The starting design was a 125-residue nanobody directed at a DUF1902 domain-containing protein from Kitasatospora. All structures and binding effects here are computed predictions, not measurements.

Target: MSAFQPRLPVRITLLRARGEWRHSITPEGGGFICGRLGDLPDDADPDQARRAAEAMLARLGREFHGAELTVSWDGLSGTVTPAQR

Starting nanobody: QVQLVESGGGSVQAGGSLRLSCAASGRTINFYMMAWFRQAPGKERENVAVIFIELDLTYYAESVKGRFTISRDNAKNTVYLQMNSLKPEDTAVYYCAAADRNSRSFHWNEDQFYWGQGTQVTVSS

The two are predicted to dock like this:
Amino acid sequence: MSAFQPRLPVRITLLRARGEWRHSITPEGGGFICGRLGDLPDDADPDQARRAAEAMLARLGREFHGAELTVSWDGLSGTVTPAQR
Amino acid sequence: QVQLVESGGGSVQAGGSLRLSCAASGRTINFYMMAWFRQAPGKERENVAVIFIELDLTYYAESVKGRFTISRDNAKNTVYLQMNSLKPEDTAVYYCAAADRNSRSFHWNEDQFYWGQGTQVTVSS
């Protein structure tokens, strides 16, 4: 029986839908991770959304990958890489 | 003792929809994650969708992207799988699974999950 093993995130996209910020993450090998960015006010701006996404990815990296994940943003899309430290 | 009970399976024509439910019963526990897996005849069991409760994230396999939605009722330890645009390839036994925080958090080995009995989904051409 195969276990579920989360794969390393490689891309993230943010979007605002129905008055909330949401994210979509592409892991290596396919599939996607998504959700609402928590702890944001309804009027959060894109900078606030990017910072929340970075915190979420940092937690995801520590909890599932043993790594610190960083994002290189282009607007609301970003490339996710493990930190080199 | 924790039991997971799936319901909502059945037969449907291609293009149709079904909604699966999975209810946890027994002692109160704070699940870290709940998931749907499926197993078609002659194939290995595969993950379809996961909800990471503490992280408030969902995962979907590529094969169900845009067609299936996992959700949870926060008050009830109940998870749902809304399945739209069903295809014959979705025919399988669907299993609910859950892991709690105390069972070595972040351990993705299937023997660390509580498992339901499974519910059959059959999609006809």

Residues are numbered sequentially along each chain, not by an antibody scheme, and every mutation is in the binder.

The nanobody lay along a target strand, with its Thr58 and Tyr60 forming backbone hydrogen bonds to target Cys34 and Phe32. In CDR2, Leu57 rested against target His23, Ile33 and Met56, while Tyr59 met target Phe4, Gly31 and Ile33. Two target phenylalanines, Phe4 in the N-terminal loop and Phe64 on a helix, were each contacted by binder Phe52 and Trp108. Binder Tyr32, Leu55 and Phe106 also gathered around that helix.

## Design 1: positions 52 and 59

Mutating phenylalanine 52 to glycine and tyrosine 59 to threonine was a large step backward from the starting design in predicted binding. Both CDR2 rings had contacted target Phe4, and Phe52 also reached target Phe64. The variant could not be placed reliably, plausibly because so much aromatic surface was removed at once.

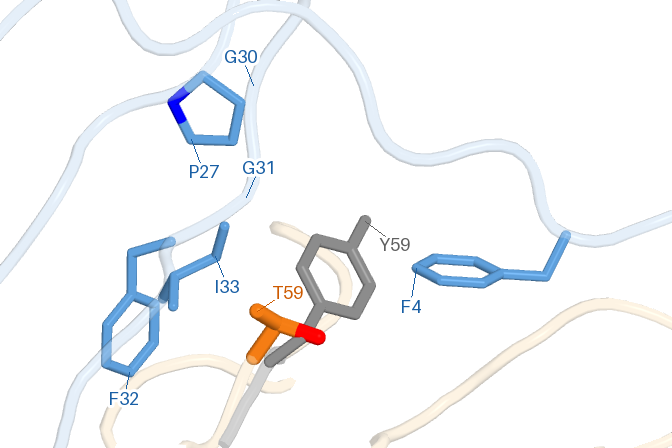
Tyrosine 59 to threonine, overlaid on the parent's pose near target Phe4 and Ile33, with the old side chain gray, the new one orange and target residues blue. In every panel, a dashed line is a polar contact in that particular model; the text counts only contacts that most of the models share.

## Design 2: positions 55 and 110

With leucine 55 to glutamine and glutamate 110 to leucine, predicted binding moved downward. In CDR2, Gln55 kept target Phe64 and hydrogen-bonded to target Glu63, but lost the leucine's contact with target Arg59. In CDR3, Leu110 gained a backbone bond to target Ser2 and left target Met1. The new hydrogen bonds apparently did not repay the lost packing.

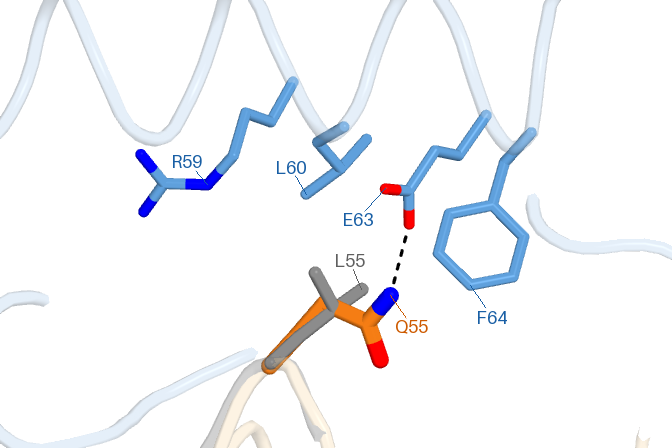
Leucine 55 to glutamine, beside target Arg59, Glu63 and Phe64.

## Design 3: positions 54 and 57

Versus the parent, a design with glutamate 54 to glutamine and leucine 57 to glutamate was predicted to bind far worse. No dependable pose emerged. Glu54 had only grazed target Arg59, so the likelier cause was the charge introduced where Leu57 had met the nonpolar target residues Ile33 and Met56.

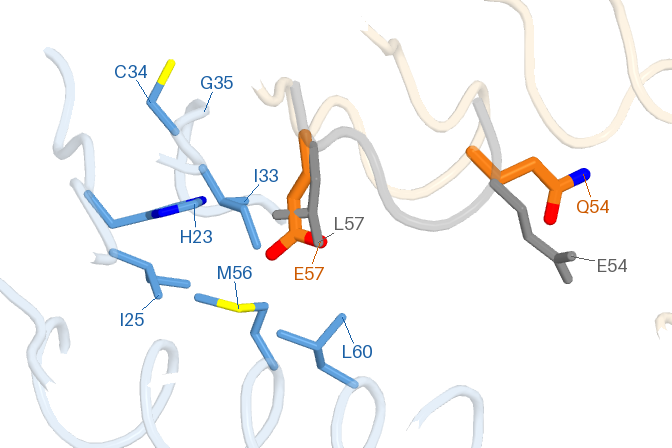
Leucine 57 to glutamate and glutamate 54 to glutamine, overlaid on the parent's pose with target His23, Ile33 and Met56.

## Design 4: positions 57 and 59

Applied together, leucine 57 to aspartate and tyrosine 59 to glycine were predicted to be highly detrimental. Both original side chains had covered target Ile33, and without them the binder's placement was uncertain. A short carboxylate is costly to bury, and glycine offers no side chain to pack.

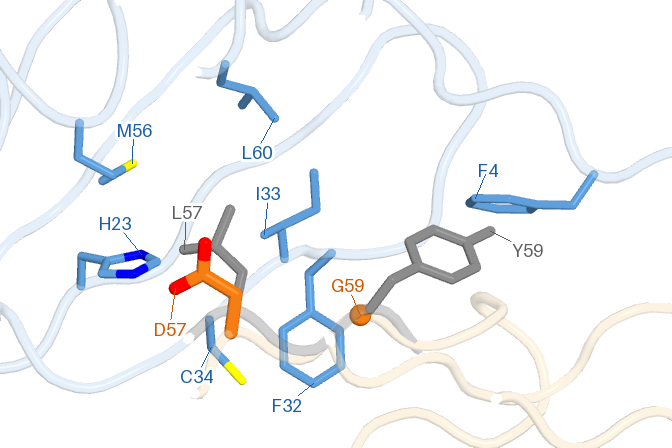
Leucine 57 to aspartate and tyrosine 59 to glycine, overlaid on the parent's pose near target Phe4, Ile33 and Met56.

## Design 5: positions 32 and 52

The design carrying tyrosine 32 to serine and phenylalanine 52 to tyrosine was expected to bind better, and it became the parent. In CDR1, Ser32 gave up a hydrogen bond to target Glu63 but still touched target Phe64. Tyr52 also kept target Phe64, while exchanging target Phe4 for Leu60.

Elsewhere, binder Met33 reached target Phe64, Tyr59 gained target Pro27 and a hydrogen bond to target Arg7, and binder Glu62 lost its bond to target Gly31. The gain may reflect this wider resettling, and neither mutation can be credited alone.

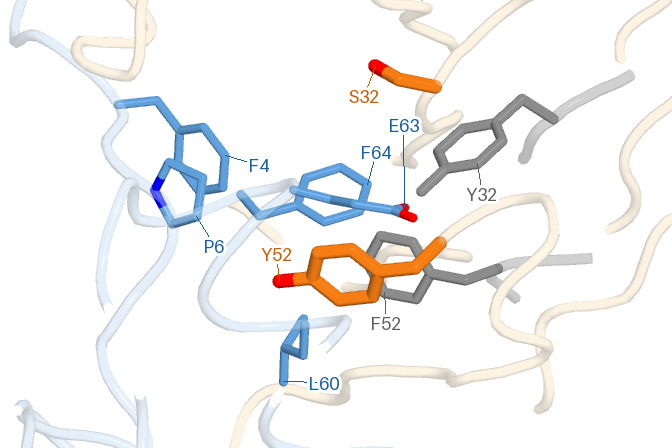
Phenylalanine 52 to tyrosine and tyrosine 32 to serine, with target Phe4, Leu60 and Phe64.

## Design 6: positions 59, 106 and 113

In predicted binding, tyrosine 59 to leucine, phenylalanine 106 to tyrosine and phenylalanine 113 to tyrosine were a step backward. Leu59 held target Ile33 but lost target Arg7, Pro27 and Gly31. In CDR3, Tyr106 traded contact with target Glu63 for a hydrogen bond to the backbone of target Gly66, and Tyr113 came away from target Phe4. Thinner packing probably outweighed the added bond.

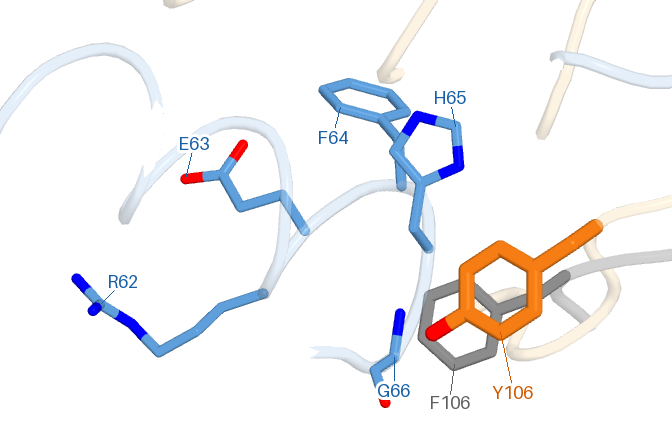
Phenylalanine 106 to tyrosine, beside target Phe64, His65 and Gly66.

## Design 7: positions 32 and 55

Serine 32 to aspartate with leucine 55 to tryptophan left predicted binding about level. The broad Trp55 ring added target Glu63 to the leucine's contacts with target Arg59, Leu60 and Phe64. However, binder Asp32 and Met33 lost hold of target Phe64, so gains and losses may have cancelled. The parent was kept.

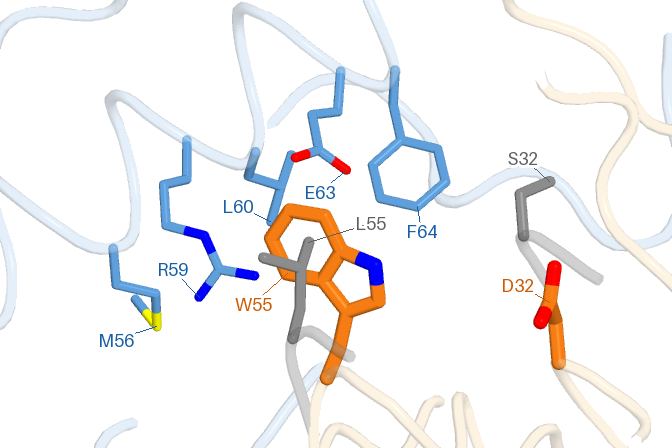
Leucine 55 to tryptophan and serine 32 to aspartate, with target Arg59, Glu63 and Phe64.

## Design 8: positions 52 and 57

Compared with the parent, the design with tyrosine 52 to lysine and leucine 57 to asparagine was computed to bind far worse. It yielded no trustworthy pose. The original pair had covered target Ile33, Met56, Leu60 and Phe64, a hydrophobic surface unlikely to compensate charged or polar groups for leaving water.

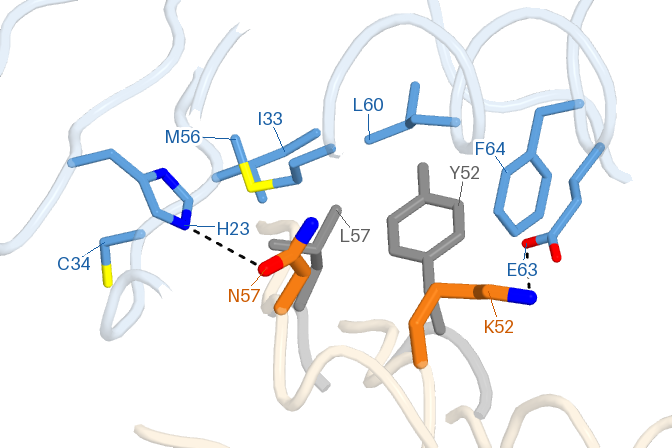
Leucine 57 to asparagine and tyrosine 52 to lysine, with target Ile33, Leu60 and Phe64.

## Design 9: positions 55 and 57

Leucine 55 to tyrosine and leucine 57 to histidine were predicted to harm binding severely. The two leucines had shared target Leu60, between them spanning the helix and strand. Rigid, more polar rings may have fitted poorly there, but without a reliable pose the cause remained open.

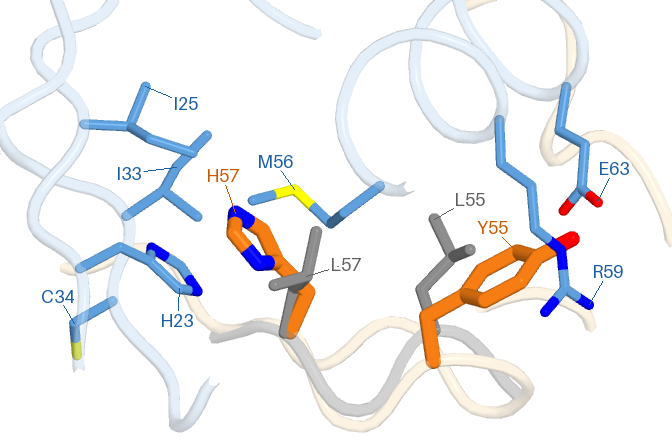
Leucine 57 to histidine and leucine 55 to tyrosine, overlaid on the parent's pose near target Ile33, Met56 and Arg59.

## Design 10: positions 58, 105 and 108

The design combining threonine 58 to methionine, serine 105 to proline and tryptophan 108 to tyrosine was expected to bind better, and all three mutations were carried forward. Met58 preserved the backbone bond to target Cys34 and added packing against it, as suits a longer nonpolar side chain.

In CDR3, Pro105 brushed target Phe64, where serine had made no lasting contact. Tyr108 released target Phe64 but kept target Phe4 and Pro6, and binder Tyr52 also reached that proline. Better strand packing or a stiffer CDR3 could explain the gain.

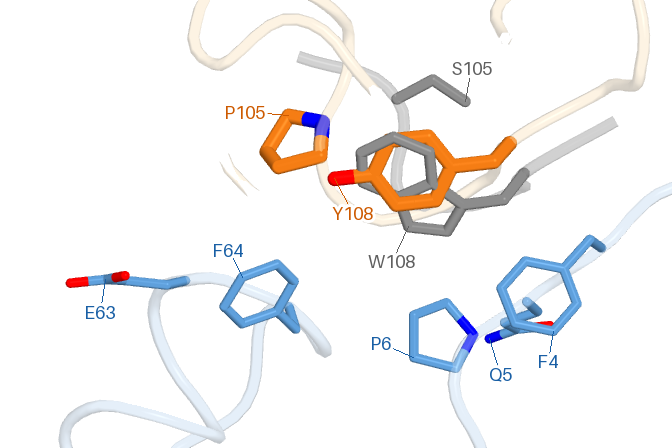
Tryptophan 108 to tyrosine and serine 105 to proline, with target Phe4, Pro6 and Phe64.

## Design 11: positions 59, 105 and 107

Tyrosine 59 to leucine, proline 105 to glutamine and histidine 107 to valine were neither a gain nor a loss in predicted binding, and were not kept. Leu59 again retained only target Ile33, and Gln105 barely reached the target. Val107 settled against target Gln5 and binder Glu62 regained its bond to target Gly31, perhaps offsetting the missing ring.

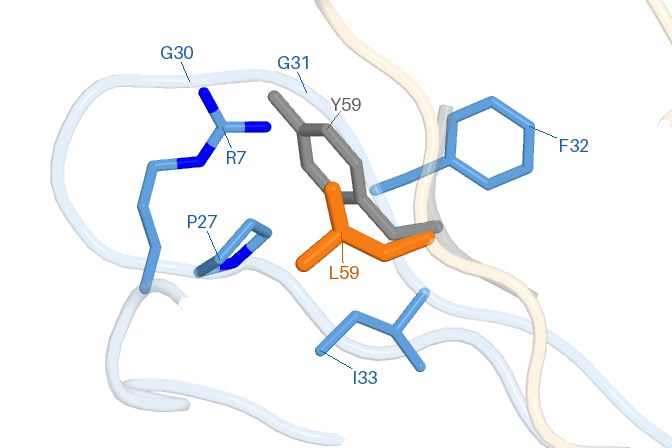
Tyrosine 59 to leucine, near target Arg7, Pro27 and Ile33.

## Design 12: positions 32, 55 and 57

With serine 32 to aspartate, leucine 55 to tyrosine and leucine 57 to alanine, predicted binding fell. Tyr55 kept its helix contacts and hydrogen-bonded to target Glu63, but Ala57 no longer reached target Met56 or Leu60. Binder Tyr52 also lost target Leu60, while Met33 and Phe106 lost target Phe64 and Asp32 only skimmed it. The decline may have come from this general loosening around the helix.

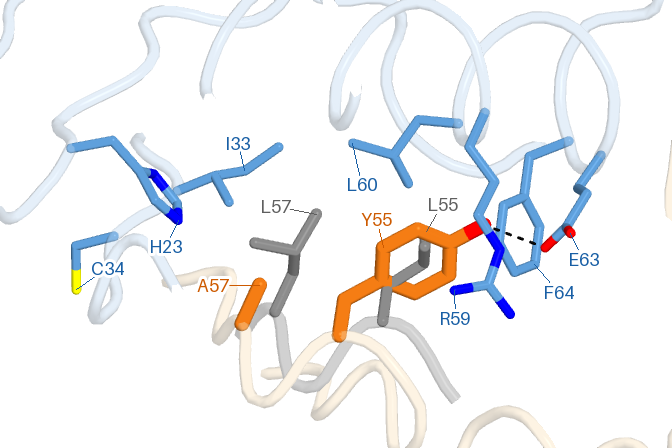
Leucine 55 to tyrosine and leucine 57 to alanine, with target Ile33, Leu60 and Glu63.

## Design 13: positions 57 and 106

Against the parent, the design with leucine 57 to histidine and phenylalanine 106 to glutamate was modelled as binding far worse. His57 hydrogen-bonded to target His23 but lost target Leu60. Glu106 kept none of the ring's contacts with target Glu63 through Gly66, and may have been repelled by that glutamate. Both mutations gave up nonpolar packing, and either could have dominated.

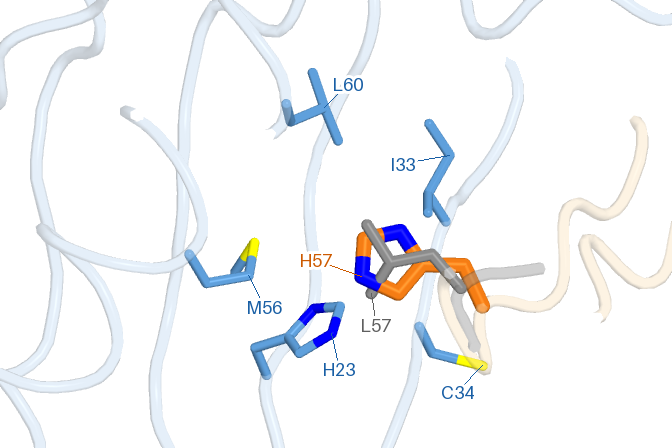
Leucine 57 to histidine, among target His23, Ile33 and Met56.

## Design 14: positions 57 and 58

Applied to the parent, leucine 57 to alanine and methionine 58 to tyrosine were predicted to be beneficial, and this design became the new parent. Ala57 made only glancing contact with target His23, Ile33 and Cys34. Tyr58, like methionine, bonded to the backbone of target Cys34 and lay against it. Binder Met33 lost target Pro6, and Tyr59 lost its bond to target Arg7.

These contacts did not explain the gain. The result did show that leucine was dispensable at position 57, at least beside Tyr58.

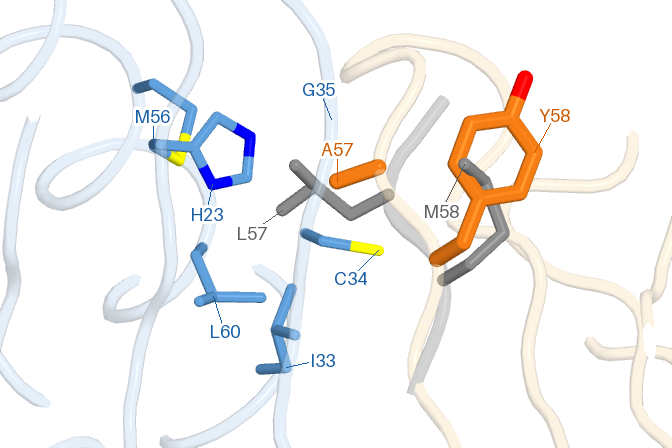
Methionine 58 to tyrosine and leucine 57 to alanine, near target His23, Ile33 and Cys34.

## Design 15: positions 58, 106 and 107

The design with tyrosine 58 to methionine, phenylalanine 106 to glycine and histidine 107 to asparagine was expected to bind about the same, so the parent stayed. Met58 kept only the backbone bond to target Cys34. Gly106 replaced ring packing with a backbone bond to target Phe64, while Asn107 met target Gln5 and binder Tyr59 recovered target Arg7. These additions may have balanced the lost rings.

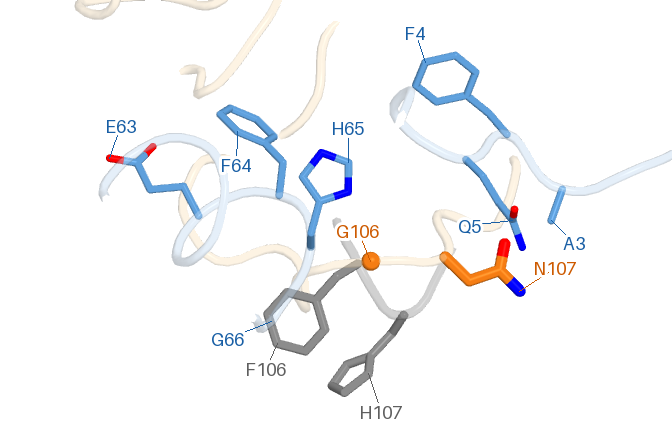
Phenylalanine 106 to glycine and histidine 107 to asparagine, with target Gln5, Phe64 and His65.

## Design 16: positions 110 and 113

In predicted binding, glutamate 110 to lysine and phenylalanine 113 to glutamine brought neither gain nor loss, and were left behind. Position 110 had no stable target contact with either charge. Gln113 stayed against target Phe4, hydrogen-bonded to its backbone and reached target Ala3, apparently an adequate substitute for the ring.

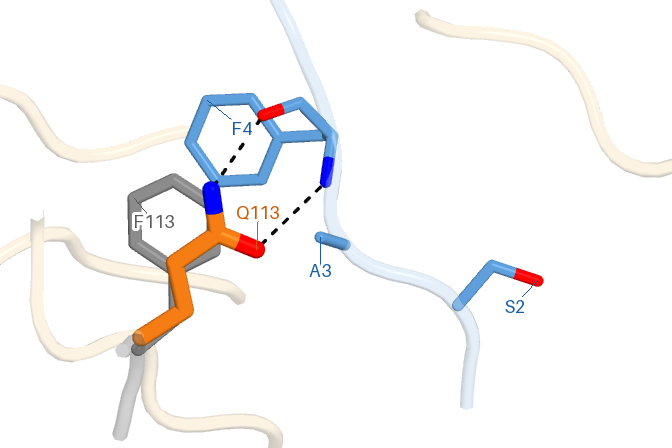
Phenylalanine 113 to glutamine, beside target Ser2, Ala3 and Phe4.

## Design 17: positions 52 and 59

Tyrosine 52 to tryptophan with tyrosine 59 to lysine sent predicted binding sharply downward. No convincing pose was found. Tryptophan may have been too large for the space by target Leu60 and Phe64. Lysine, meanwhile, put a charge where a ring had covered target Pro6, Pro27, Gly31 and Ile33.

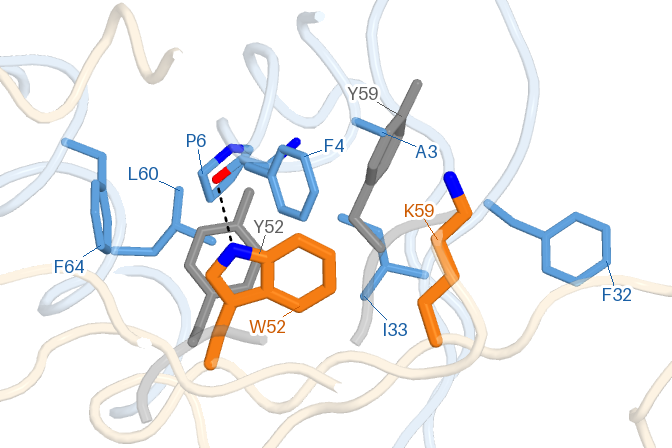
Tyrosine 52 to tryptophan and tyrosine 59 to lysine, overlaid on the parent's pose near target Pro6, Ile33 and Phe64.

## Design 18: positions 55, 56 and 113

A design with leucine 55 to serine, aspartate 56 to arginine and phenylalanine 113 to tyrosine was predicted to bind about as well as the parent, which it did not replace. Ser55 kept target Leu60 but lost target Arg59, and Tyr113 remained on target Phe4. Where aspartate had scarcely touched the target, Arg56 formed a salt bridge with target Asp39, possibly making up for the reduced packing.

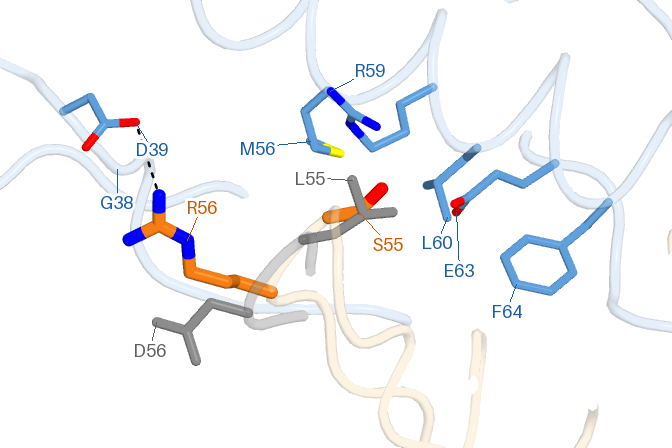
Leucine 55 to serine and aspartate 56 to arginine, with target Asp39, Arg59 and Leu60.

## What the predictions favor

Design 14 was the best overall and was predicted to bind far better than the start. It carried Ser32, Tyr52, Ala57, Tyr58, Pro105 and Tyr108, and its interface was modelled with confidence.

Final nanobody: QVQLVESGGGSVQAGGSLRLSCAASGRTINFSMMAWFRQAPGKERENVAVIYIELDAYYYAESVKGRFTISRDNAKNTVYLQMNSLKPEDTAVYYCAAADRNSRPFHYNEDQFYWGQGTQVTVSS

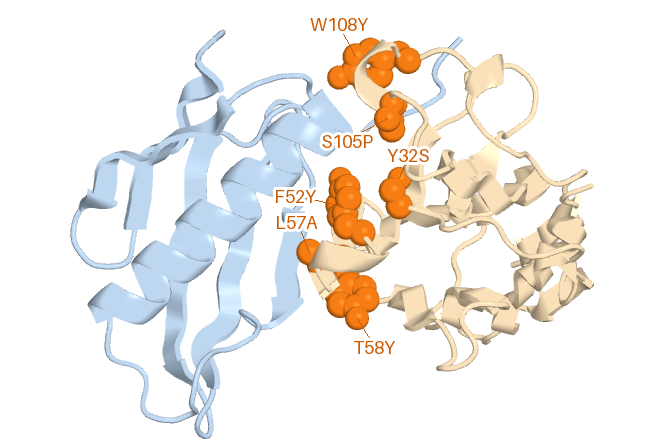
The final complex, with the target pale blue, the binder pale orange and side chains that differ from the start as orange spheres.

The predictions favor backbone pairing of binder positions 58 and 60 with target Cys34 and Phe32, supported by nonpolar cover for target Phe4 and Phe64. In the best design, binder Met33, Phe37, Tyr108 and Phe113 surrounded target Phe4, while binder Ser32, Met33, Tyr52, Pro105 and Phe106 surrounded target Phe64. Binder Arg101 added a salt bridge to target Glu63, although it sat near the like charge of target Arg59.

Because mutations came in groups, preferences at single positions are inferences. The predictions favor tyrosine at binder positions 52 and 59, tyrosine or methionine at 58, and a nonpolar residue at 57, either leucine or, beside Tyr58, alanine. Positions 55, 106, 110 and 113 accepted quite different side chains in some combinations. The predictions argue against charged or polar residues at 57, against glycine or lysine at 52 or 59, and against expecting an extra hydrogen bond to improve a design that gives up hydrophobic packing to make it.